Client: The target is a bacterial polymerase nucleotidyl transferase domain-containing protein: MAKRKVKAAIEFLERCLKEGGVTPSRIILFGSQAKGKATKESDIDVVIISEDFRNKDILQRAAMTKDAEVRTLKKFMIPLDIVTLTPEENNTSLITAYTQDADVVSAK

The starting binder, a nanobody numbered sequentially along its chain, is: EVQLVESGGGLVQPGGSLRLSCVGSGRTISIFKMGWYRQAPGQEPEFLARIGRSGLTFYADSVKGRFTISRDLAKSTVYLQMDYLKPEDTAVYYCNASLILLGERAWGQGTQVTVSS

In silico complex, binder last:
Amino acid sequence: MAKRKVKAAIEFLERCLKEGGVTPSRIILFGSQAKGKATKESDIDVVIISEDFRNKDILQRAAMTKDAEVRTLKKFMIPLDIVTLTPEENNTSLITAYTQDADVVSAK
Amino acid sequence: EVQLVESGGGLVQPGGSLRLSCVGSGRTISIFKMGWYRQAPGQEPEFLARIGRSGLTFYADSVKGRFTISRDLAKSTVYLQMDYLKPEDTAVYYCNASLILLGERAWGQGTQVTVSS
């Protein structure tokens, strides 16, 4: 999977999120795509960090991002695996360790 | 850790249908990407279908239109509905759960599907 196509998909995802009322503070690519080990069937593994997820449970967050996920899949034909975090959740030592190797696609 | 148990396999005639079930325990399955794979003797495992955390589904071309993945979060269960079964669908079918952010992945023990007249 070409890294340029993956980055374009994430940038499109960000645009769709904003159109849908979710403003990411960071979007972090991780997993096999980030490590250059992706296959034809690999997902794009991303963490979306946003204050908009505060006081939202997992199902509510999935609903908030689903349109952007569907539109990105339709355009790029690459499935996404989306994790949603608040900035506070991202600051835990376990999550922080996991995201340190990741590519940051969106900065404030 | 999440634990997965498959069921619903068996012997079925060509053209028949089966519904496989995968019951998850230990962790809520809503946090996992869930999927189905199969492996016939002497072959590499084959991806069939996956259902993401949002409920969005994705299928391998070999089974698109015949197989349907779904889930019931209240029952902690993922299903694979298999229609128009063919002898080449004969395999052990495995359920998979993945939470790659935390490095957690689980497989069930498998359930045998045999399509034969």
């Amino acid at each position: 999977m070409a890294k340029r196509k993956v980055k374009a998909a994430i940038e499109f995802l960000e645009r769709c999120l904003k159109e849908g009322g979710v403003t990411p503070s960071r979007i972090i690519l991780f997993g096999s795509q980030a490590k250059g080990k992706a296959t034809k069937e690999s997902d794009i593994d991303v963490v979306i960090i946003s204050e908009d997820f505060r006081n939202k449970d997992i199902l509510q967050r999935a609903a908030m991002t689903k349109d952007a996920e569907v539109r990105t899949l339709k355009k790029f034909m690459i499935p996404l695996d989306i994790v949603t975090l608040t900035p506070e959740e991202n600051n835990t030592s376990l999550i922080t360790a996991y995201t340190q190797d990741a590519d940051v696609v969106s900065a404030k | 850790e999440v634990q997965l148990v498959e069921s619903g396999g068996g012997l079925v005639q060509p053209g028949g249908s089966l519904r496989l079930s995968c019951v998850g325990s230990g962790r809520t399955i809503s946090i996992f990407k869930m999927g189905w794979y199969r492996q016939a003797p002497g072959q590499e495992p084959e991806f069939l279908a996956r259902i993401g955390r949002s409920g969005l589904t994705f299928y391998a071309d070999s089974v698109k239109g015949r197989f349907t993945i779904s889930r019931d979060l209240a029952k902690s269960t993922v299903y694979l509905q298999m229609d128009y079964l063919k002898p080449e669908d004969t395999a052990v079918y495995y359920c998979n759960a993945s939470l790659i952010l935390l490095g957690e992945r689980a497989w069930g023990q498998g359930t045998q599907v045999t399509v034969s007249s």

Consultant: Every structure and outcome here is computed, and none has been tested experimentally.

Client: The first round makes the binder replacements Phe58→Ile and Leu101→Asp. Phe58 rests on the target's Pro79, and Leu101 on its Phe30 and Val83. Is predicted binding tightened or loosened?

Consultant: Greatly loosened, by the look of it, with no reliable placement for the binder. A charge against nonpolar side chains is probably costly, though losing the aromatic ring may also matter. The starting design remains the reference.

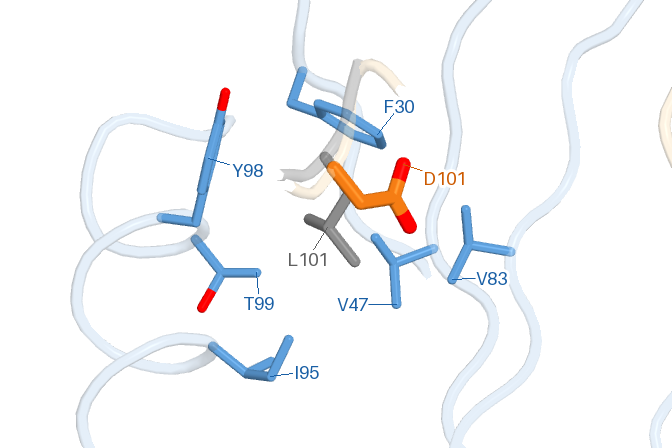
Leu101→Asp overlaid on the reference near target Phe30 and Val83, with the old side chain gray, the new one orange and target residues blue. These views use one predicted model apiece and draw its polar contacts as dashes; the text goes by what most predictions agree on, which may be fewer bonds.

Client: Lys33 forms salt bridges with target Asp43 and Asp81, while Leu102 touches target Leu94 and Tyr98. Is modelled binding worse or better with Lys33→Tyr and Leu102→Phe?

Consultant: Much worse, and the binding position becomes uncertain. Tyrosine has no positive charge to offer the aspartates, a likely cause, although phenylalanine's bulk could contribute.

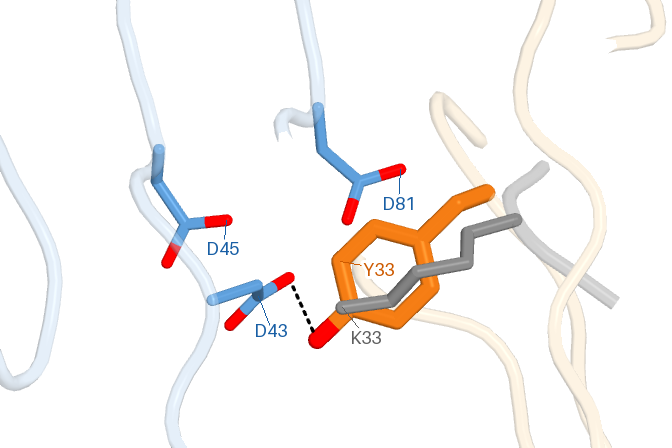
Lys33→Tyr beside target Asp43, Asp45 and Asp81.

Client: Phe58→Ser and Leu101→Ile revisit the contacts with target Pro79, Phe30 and Val83. Is their effect on predicted affinity positive, negative or null?

Consultant: Negative, with no dependable arrangement of the pair. Serine offers the proline little surface. Isoleucine stays nonpolar, but branches closer to the backbone and may fit differently.

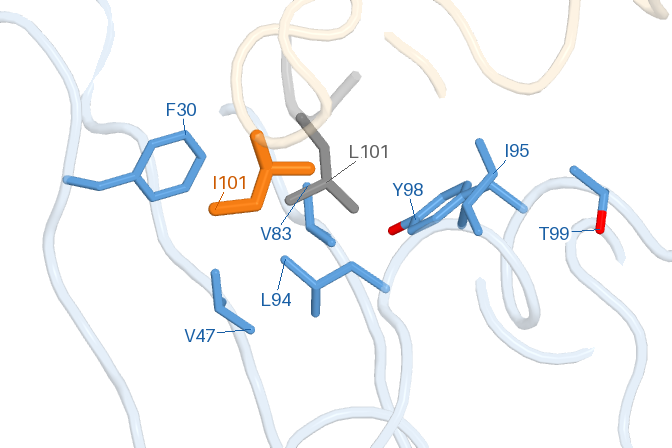
Leu101→Ile near target Phe30, Val47 and Val83.

Client: Leu56 lies against target Glu69, Val70 and Leu73, and Leu102 against target Leu94 and Tyr98. Do Leu56→Arg and Leu102→Ile tighten or loosen the modelled binding?

Consultant: They appear to loosen it sharply, leaving the new contacts unknown. Arginine might seem suited to the glutamate, but could be too long and polar for the rest of that helix face. The isoleucine may share responsibility.

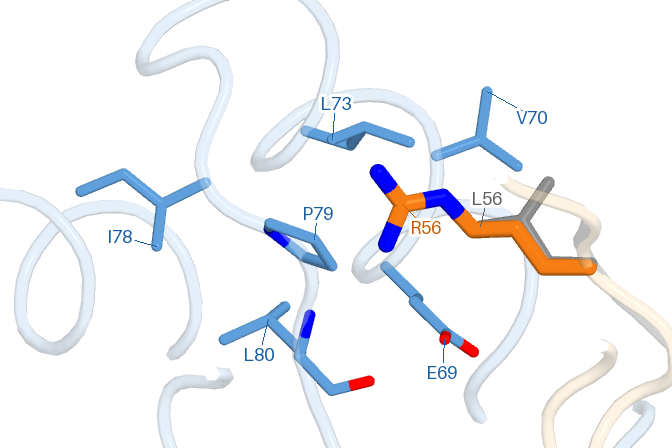
Leu56→Arg overlaid on the reference near target Glu69, Val70 and Leu73.

Client: Arg53 makes a salt bridge with target Asp81, and Leu101 covers target Phe30 and Val83. Is binding expected to be worse or better with Arg53→Met and Leu101→Asn?

Consultant: Far worse, and no convincing complex emerges. Methionine keeps much of arginine's reach without its charge, while asparagine brings a polar amide to a greasy patch. Either could explain the loss.

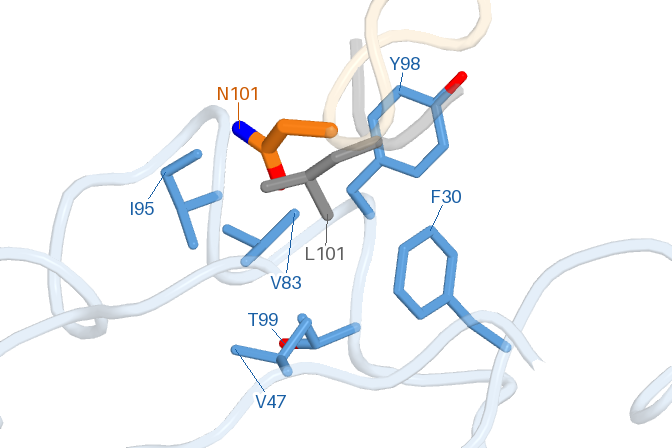
Leu101→Asn overlaid on the reference near target Phe30 and Val83.

Client: Now Arg53→Tyr comes with Ser54→Pro. The arginine pairs with target Asp81. The serine touches target Lys66, with a backbone hydrogen bond there, and also hydrogen-bonds to target Glu69. What is the computed effect on affinity?

Consultant: Strongly negative, with the binder's placement in doubt. Tyrosine cannot keep the salt bridge, and proline lacks both a hydroxyl and a backbone NH, so this CDR2 loop probably loses several polar attachments.

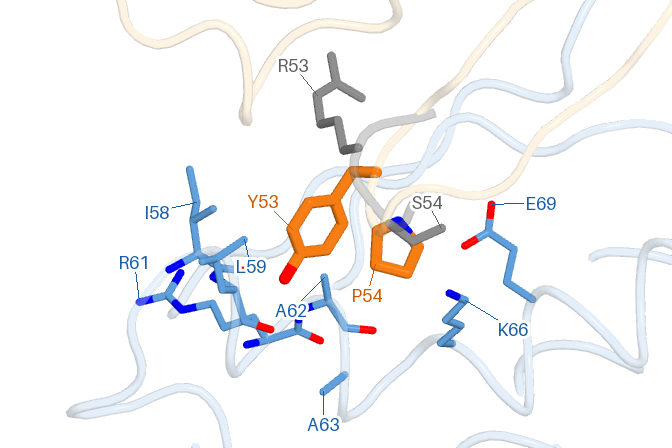
Arg53→Tyr and Ser54→Pro overlaid on the reference near target Ala62, Lys66 and Glu69.

Client: Leu56 meets target Glu69, Val70 and Leu73, and Phe58 meets target Pro79. With Leu56→Phe and Phe58→Leu, is predicted binding tightened or loosened?

Consultant: Considerably loosened, it seems, without a trustworthy structure. The swap preserves composition, so shape presumably matters: a ring may crowd the helix, while leucine may cover the proline less well.

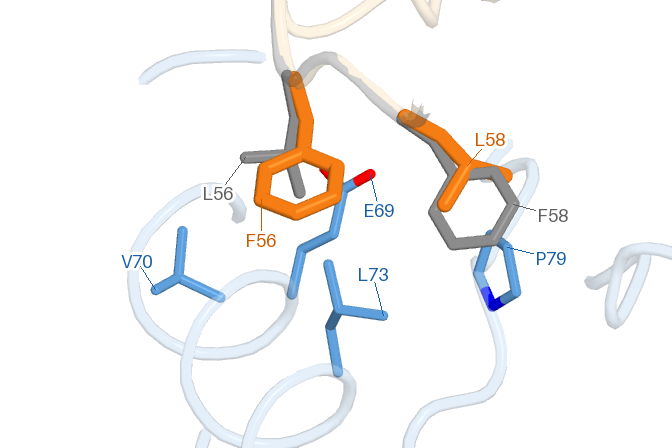
Leu56→Phe and Phe58→Leu overlaid on the reference near target Glu69, Val70, Leu73 and Pro79.

Client: Leu56→Tyr alters that same helix contact, and Leu102→Phe the contact with target Leu94 and Tyr98. Is modelled binding worse or better?

Consultant: Much worse, and the binder finds no clear position. Both sites may lack room for a ring, but this pairing cannot show which matters.

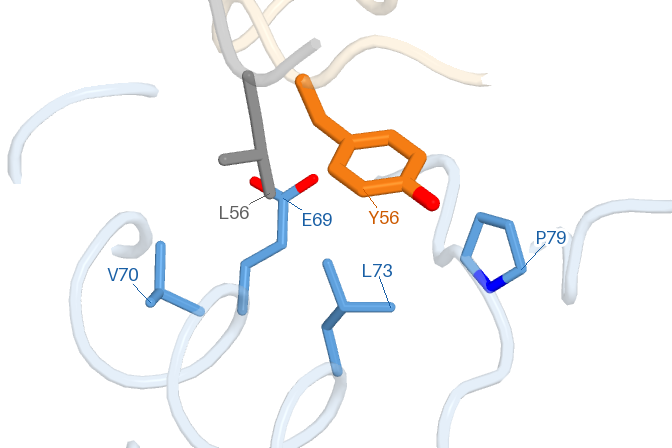
Leu56→Tyr beside target Glu69, Val70, Leu73 and Pro79.

Client: Lys33 bridges target Asp43 and Asp81, and Leu56 lies on target Glu69, Val70 and Leu73. Is the predicted effect of Lys33→Arg and Leu56→Val positive, negative or null?

Consultant: Strongly positive, and this becomes the reference. Arg33 keeps both salt bridges and now also packs against both aspartates. Val56 touches target Lys66 and Glu69, and the binder's Ser54 gains contact with target Ala62. Arginine's broad, flat charged group probably suits the acidic cluster, while the smaller valine may let CDR2 settle closer to the helix. The credit cannot be divided between them.

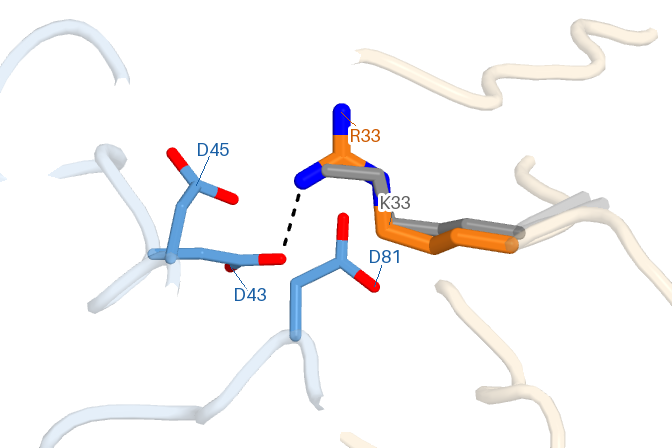
Lys33→Arg beside target Asp43, Asp45 and Asp81.

Client: Neither Gly52 nor Gly103 touches the target consistently. Do Gly52→Ser and Gly103→Arg tighten or loosen predicted binding?

Consultant: They tighten it, by the look of it, and both join Arg33 and Val56 in the new reference. Ser52 hydrogen-bonds to target Glu69, while Arg103 makes no lasting contact. The binder's own Leu73 loses its contact with target Leu59. A small hydroxyl giving the glutamate another partner is the likeliest explanation, though an indirect effect of Arg103 remains possible.

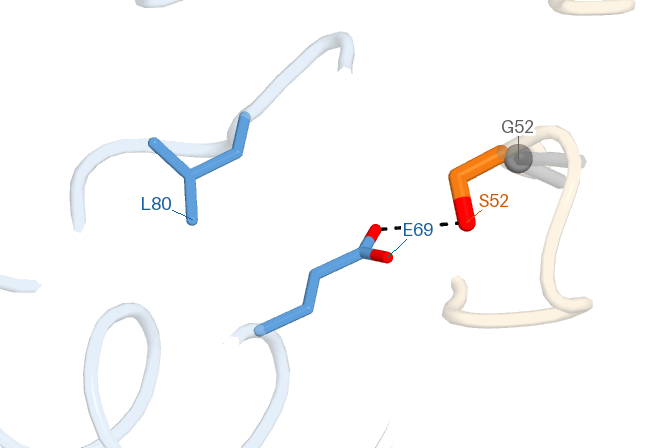
Gly52→Ser near target Glu69 and Leu80.

Client: Phe32 has no persistent target contact. Ser54 sits against target Ala62 and Lys66, with its hydrogen bonds to Lys66 and Glu69. Is binding expected to be worse or better with Phe32→Tyr and Ser54→Ala?

Consultant: Worse, so the reference stands. Tyr32 likewise makes no lasting contact, and Ala54 keeps the packing but loses both hydrogen bonds. The binder's Phe47 and Arg50 also lose their contacts with target Glu41. The missing hydroxyl plausibly matters most, though the local changes do not explain those more distant losses.

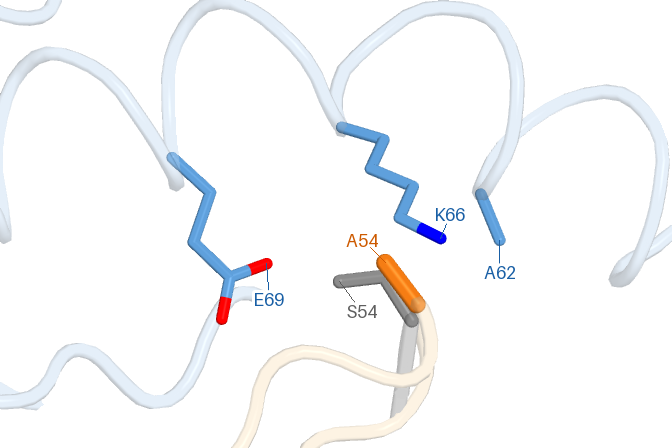
Ser54→Ala beside target Ala62, Lys66 and Glu69.

Client: In the reference, Arg27 hydrogen-bonds to the backbone of target Tyr98, and Ser52 to target Glu69. What effect do Arg27→Gln and Ser52→Arg have on computed affinity?

Consultant: A large negative one, with no credible binding arrangement. Despite the acids nearby, arginine probably needs more room than position 52 offers. The shorter glutamine may also fall short of the target's backbone.

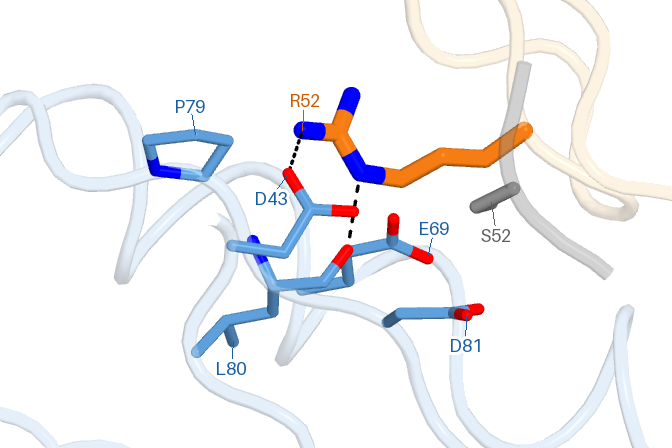
Ser52→Arg near target Asp43, Glu69 and Asp81.

Client: Arg33 now forms salt bridges with target Asp43, Asp45 and Asp81, and Phe58 rests on target Leu73 and Pro79. With Arg33→Asn and Phe58→Leu, is modelled binding tightened or loosened?

Consultant: Apparently much loosened, and the contacts cannot be read reliably. Short, neutral asparagine probably leaves the acidic cluster without a partner, while leucine gives up the ring's broad surface.

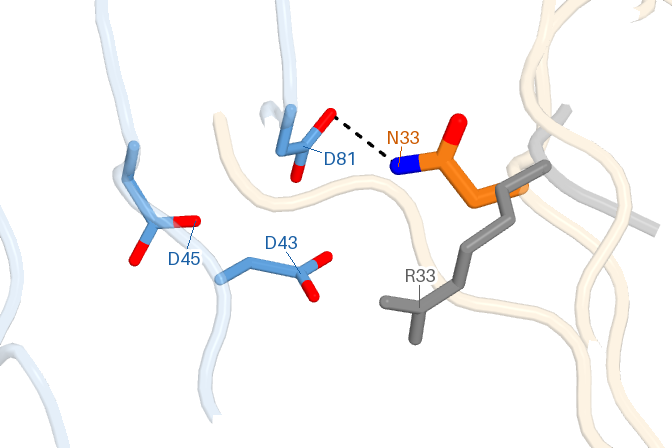
Arg33→Asn beside target Asp43, Asp45 and Asp81.

Client: Gly26 has no regular target contact. Arg53 pairs with target Asp81 and hydrogen-bonds to the backbone of target Ile82. Is predicted binding worse or better with Gly26→His and Arg53→Asp?

Consultant: Far worse, with no settled position for the binder. Putting a negative charge near the target's aspartate likely turns attraction into repulsion. Replacing the glycine could also disturb CDR1.

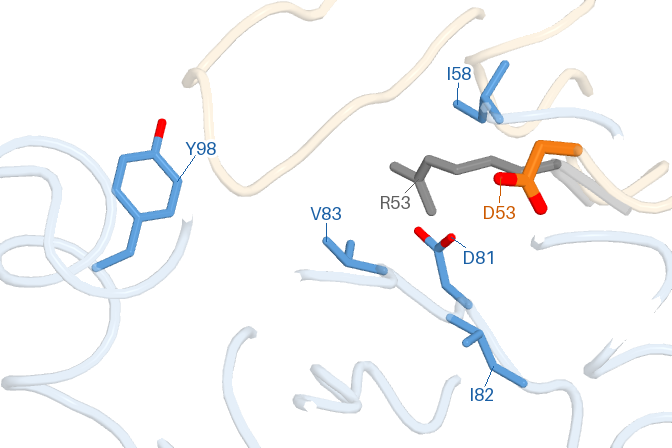
Arg53→Asp near target Asp81, Ile82 and Val83.

Client: Ser52 bonds to target Glu69, while Leu99 only grazes target Val83. Is the expected effect of Ser52→His and Leu99→Gln on affinity positive, negative or null?

Consultant: Heavily negative, and the complex is poorly defined. Histidine can hydrogen-bond, but like arginine it may be too large for a spot that accommodates glycine and serine. Glutamine might separately unsettle CDR3.

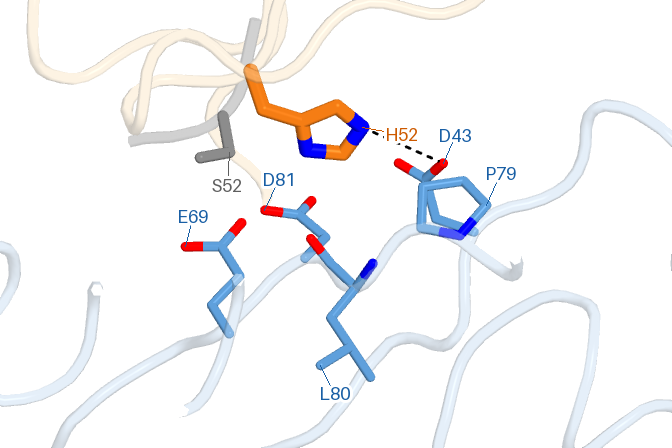
Ser52→His near target Glu69, Pro79 and Leu80.

Client: Ile31 touches target Ile58 and Tyr98, and Ser54 holds target Ala62, Lys66 and Glu69. Do Ile31→Gln and Ser54→Arg tighten or loosen computed binding?

Consultant: They seem to loosen it greatly, and no firm placement results. Glutamine makes a nonpolar contact polar, and arginine may both crowd the helix and be repelled by the target's lysine.

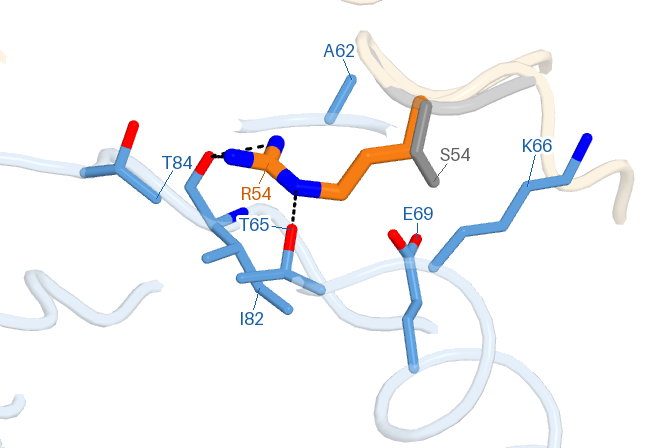
Ser54→Arg beside target Ala62, Lys66 and Glu69.

Client: Arg33→Phe replaces the partner of the target's three aspartates, and Ser54→Thr the serine bonded to target Lys66 and Glu69. Is modelled binding worse or better?

Consultant: Much worse, with the binding geometry unresolved. Losing the charge at position 33 is the likelier cause, in line with the tyrosine and asparagine variants. Threonine keeps a hydroxyl, and whether its extra methyl fits remains open.

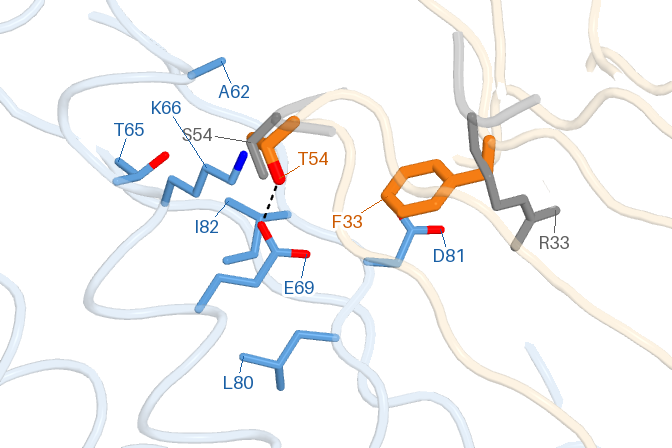
Ser54→Thr and Arg33→Phe, with target Lys66, Glu69 and Asp81.

Client: Arg53 engages target Asp81 and Ile82, and Phe58 covers target Leu73 and Pro79. How do Arg53→Ile and Phe58→Val affect predicted affinity?

Consultant: Very negatively, again without a reliable structure. Isoleucine can make neither of arginine's polar bonds, and valine probably spans too little of the nonpolar patch.

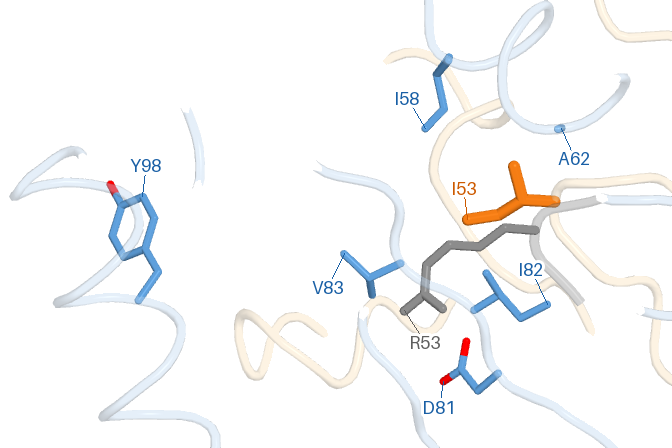
Arg53→Ile near target Asp81, Ile82 and Val83.

Client: Which design is best overall?

Consultant: The reference carrying Lys33→Arg, Gly52→Ser, Leu56→Val and Gly103→Arg. It is predicted to bind far better than the starting design, with a confidently modelled interface.

Its sequence is: EVQLVESGGGLVQPGGSLRLSCVGSGRTISIFRMGWYRQAPGQEPEFLARISRSGVTFYADSVKGRFTISRDLAKSTVYLQMDYLKPEDTAVYYCNASLILLRERAWGQGTQVTVSS

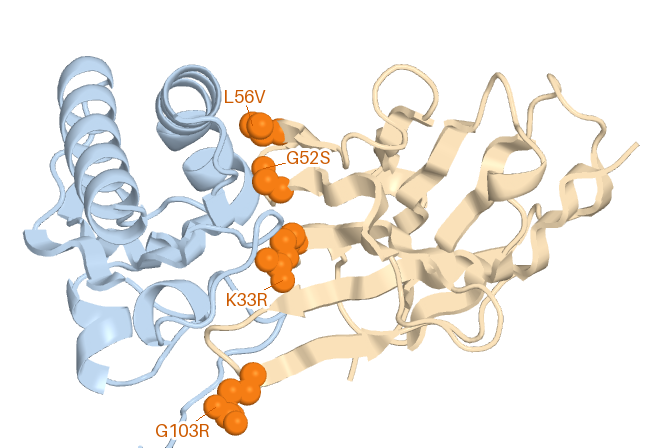
The whole final complex, with the target pale blue, the binder pale orange and the side chains that differ from the start as orange spheres.

Client: What does this target want from a binder?

Consultant: The predictions favor positive charge facing the target's Asp43, Asp45 and Asp81, supplied by the binder's Arg33, Arg50 and Arg53. Along the target helix bearing Lys66 and Glu69, they favor small side chains: serines at binder positions 52 and 54 for hydrogen bonds, and valine at 56 for packing.

Nonpolar contacts complete the modelled interface. The binder's Phe58 covers target Leu73 and Pro79, Leu101 meets target Phe30, Val83 and Leu85, Leu102 meets target Ile95, and Ile31 meets target Ile58 and Tyr98. Binder Phe47 and Arg27 add contacts with target Glu41 and the Tyr98 backbone, respectively.

The predictions argue against removing the positive charge at binder position 33 or 53, adding bulk at 52, 54 or 56, dropping the hydroxyl at 54 or the ring at 58, and making 31 or 101 polar. Because the replacements all come in pairs, each preference for a single position remains an inference.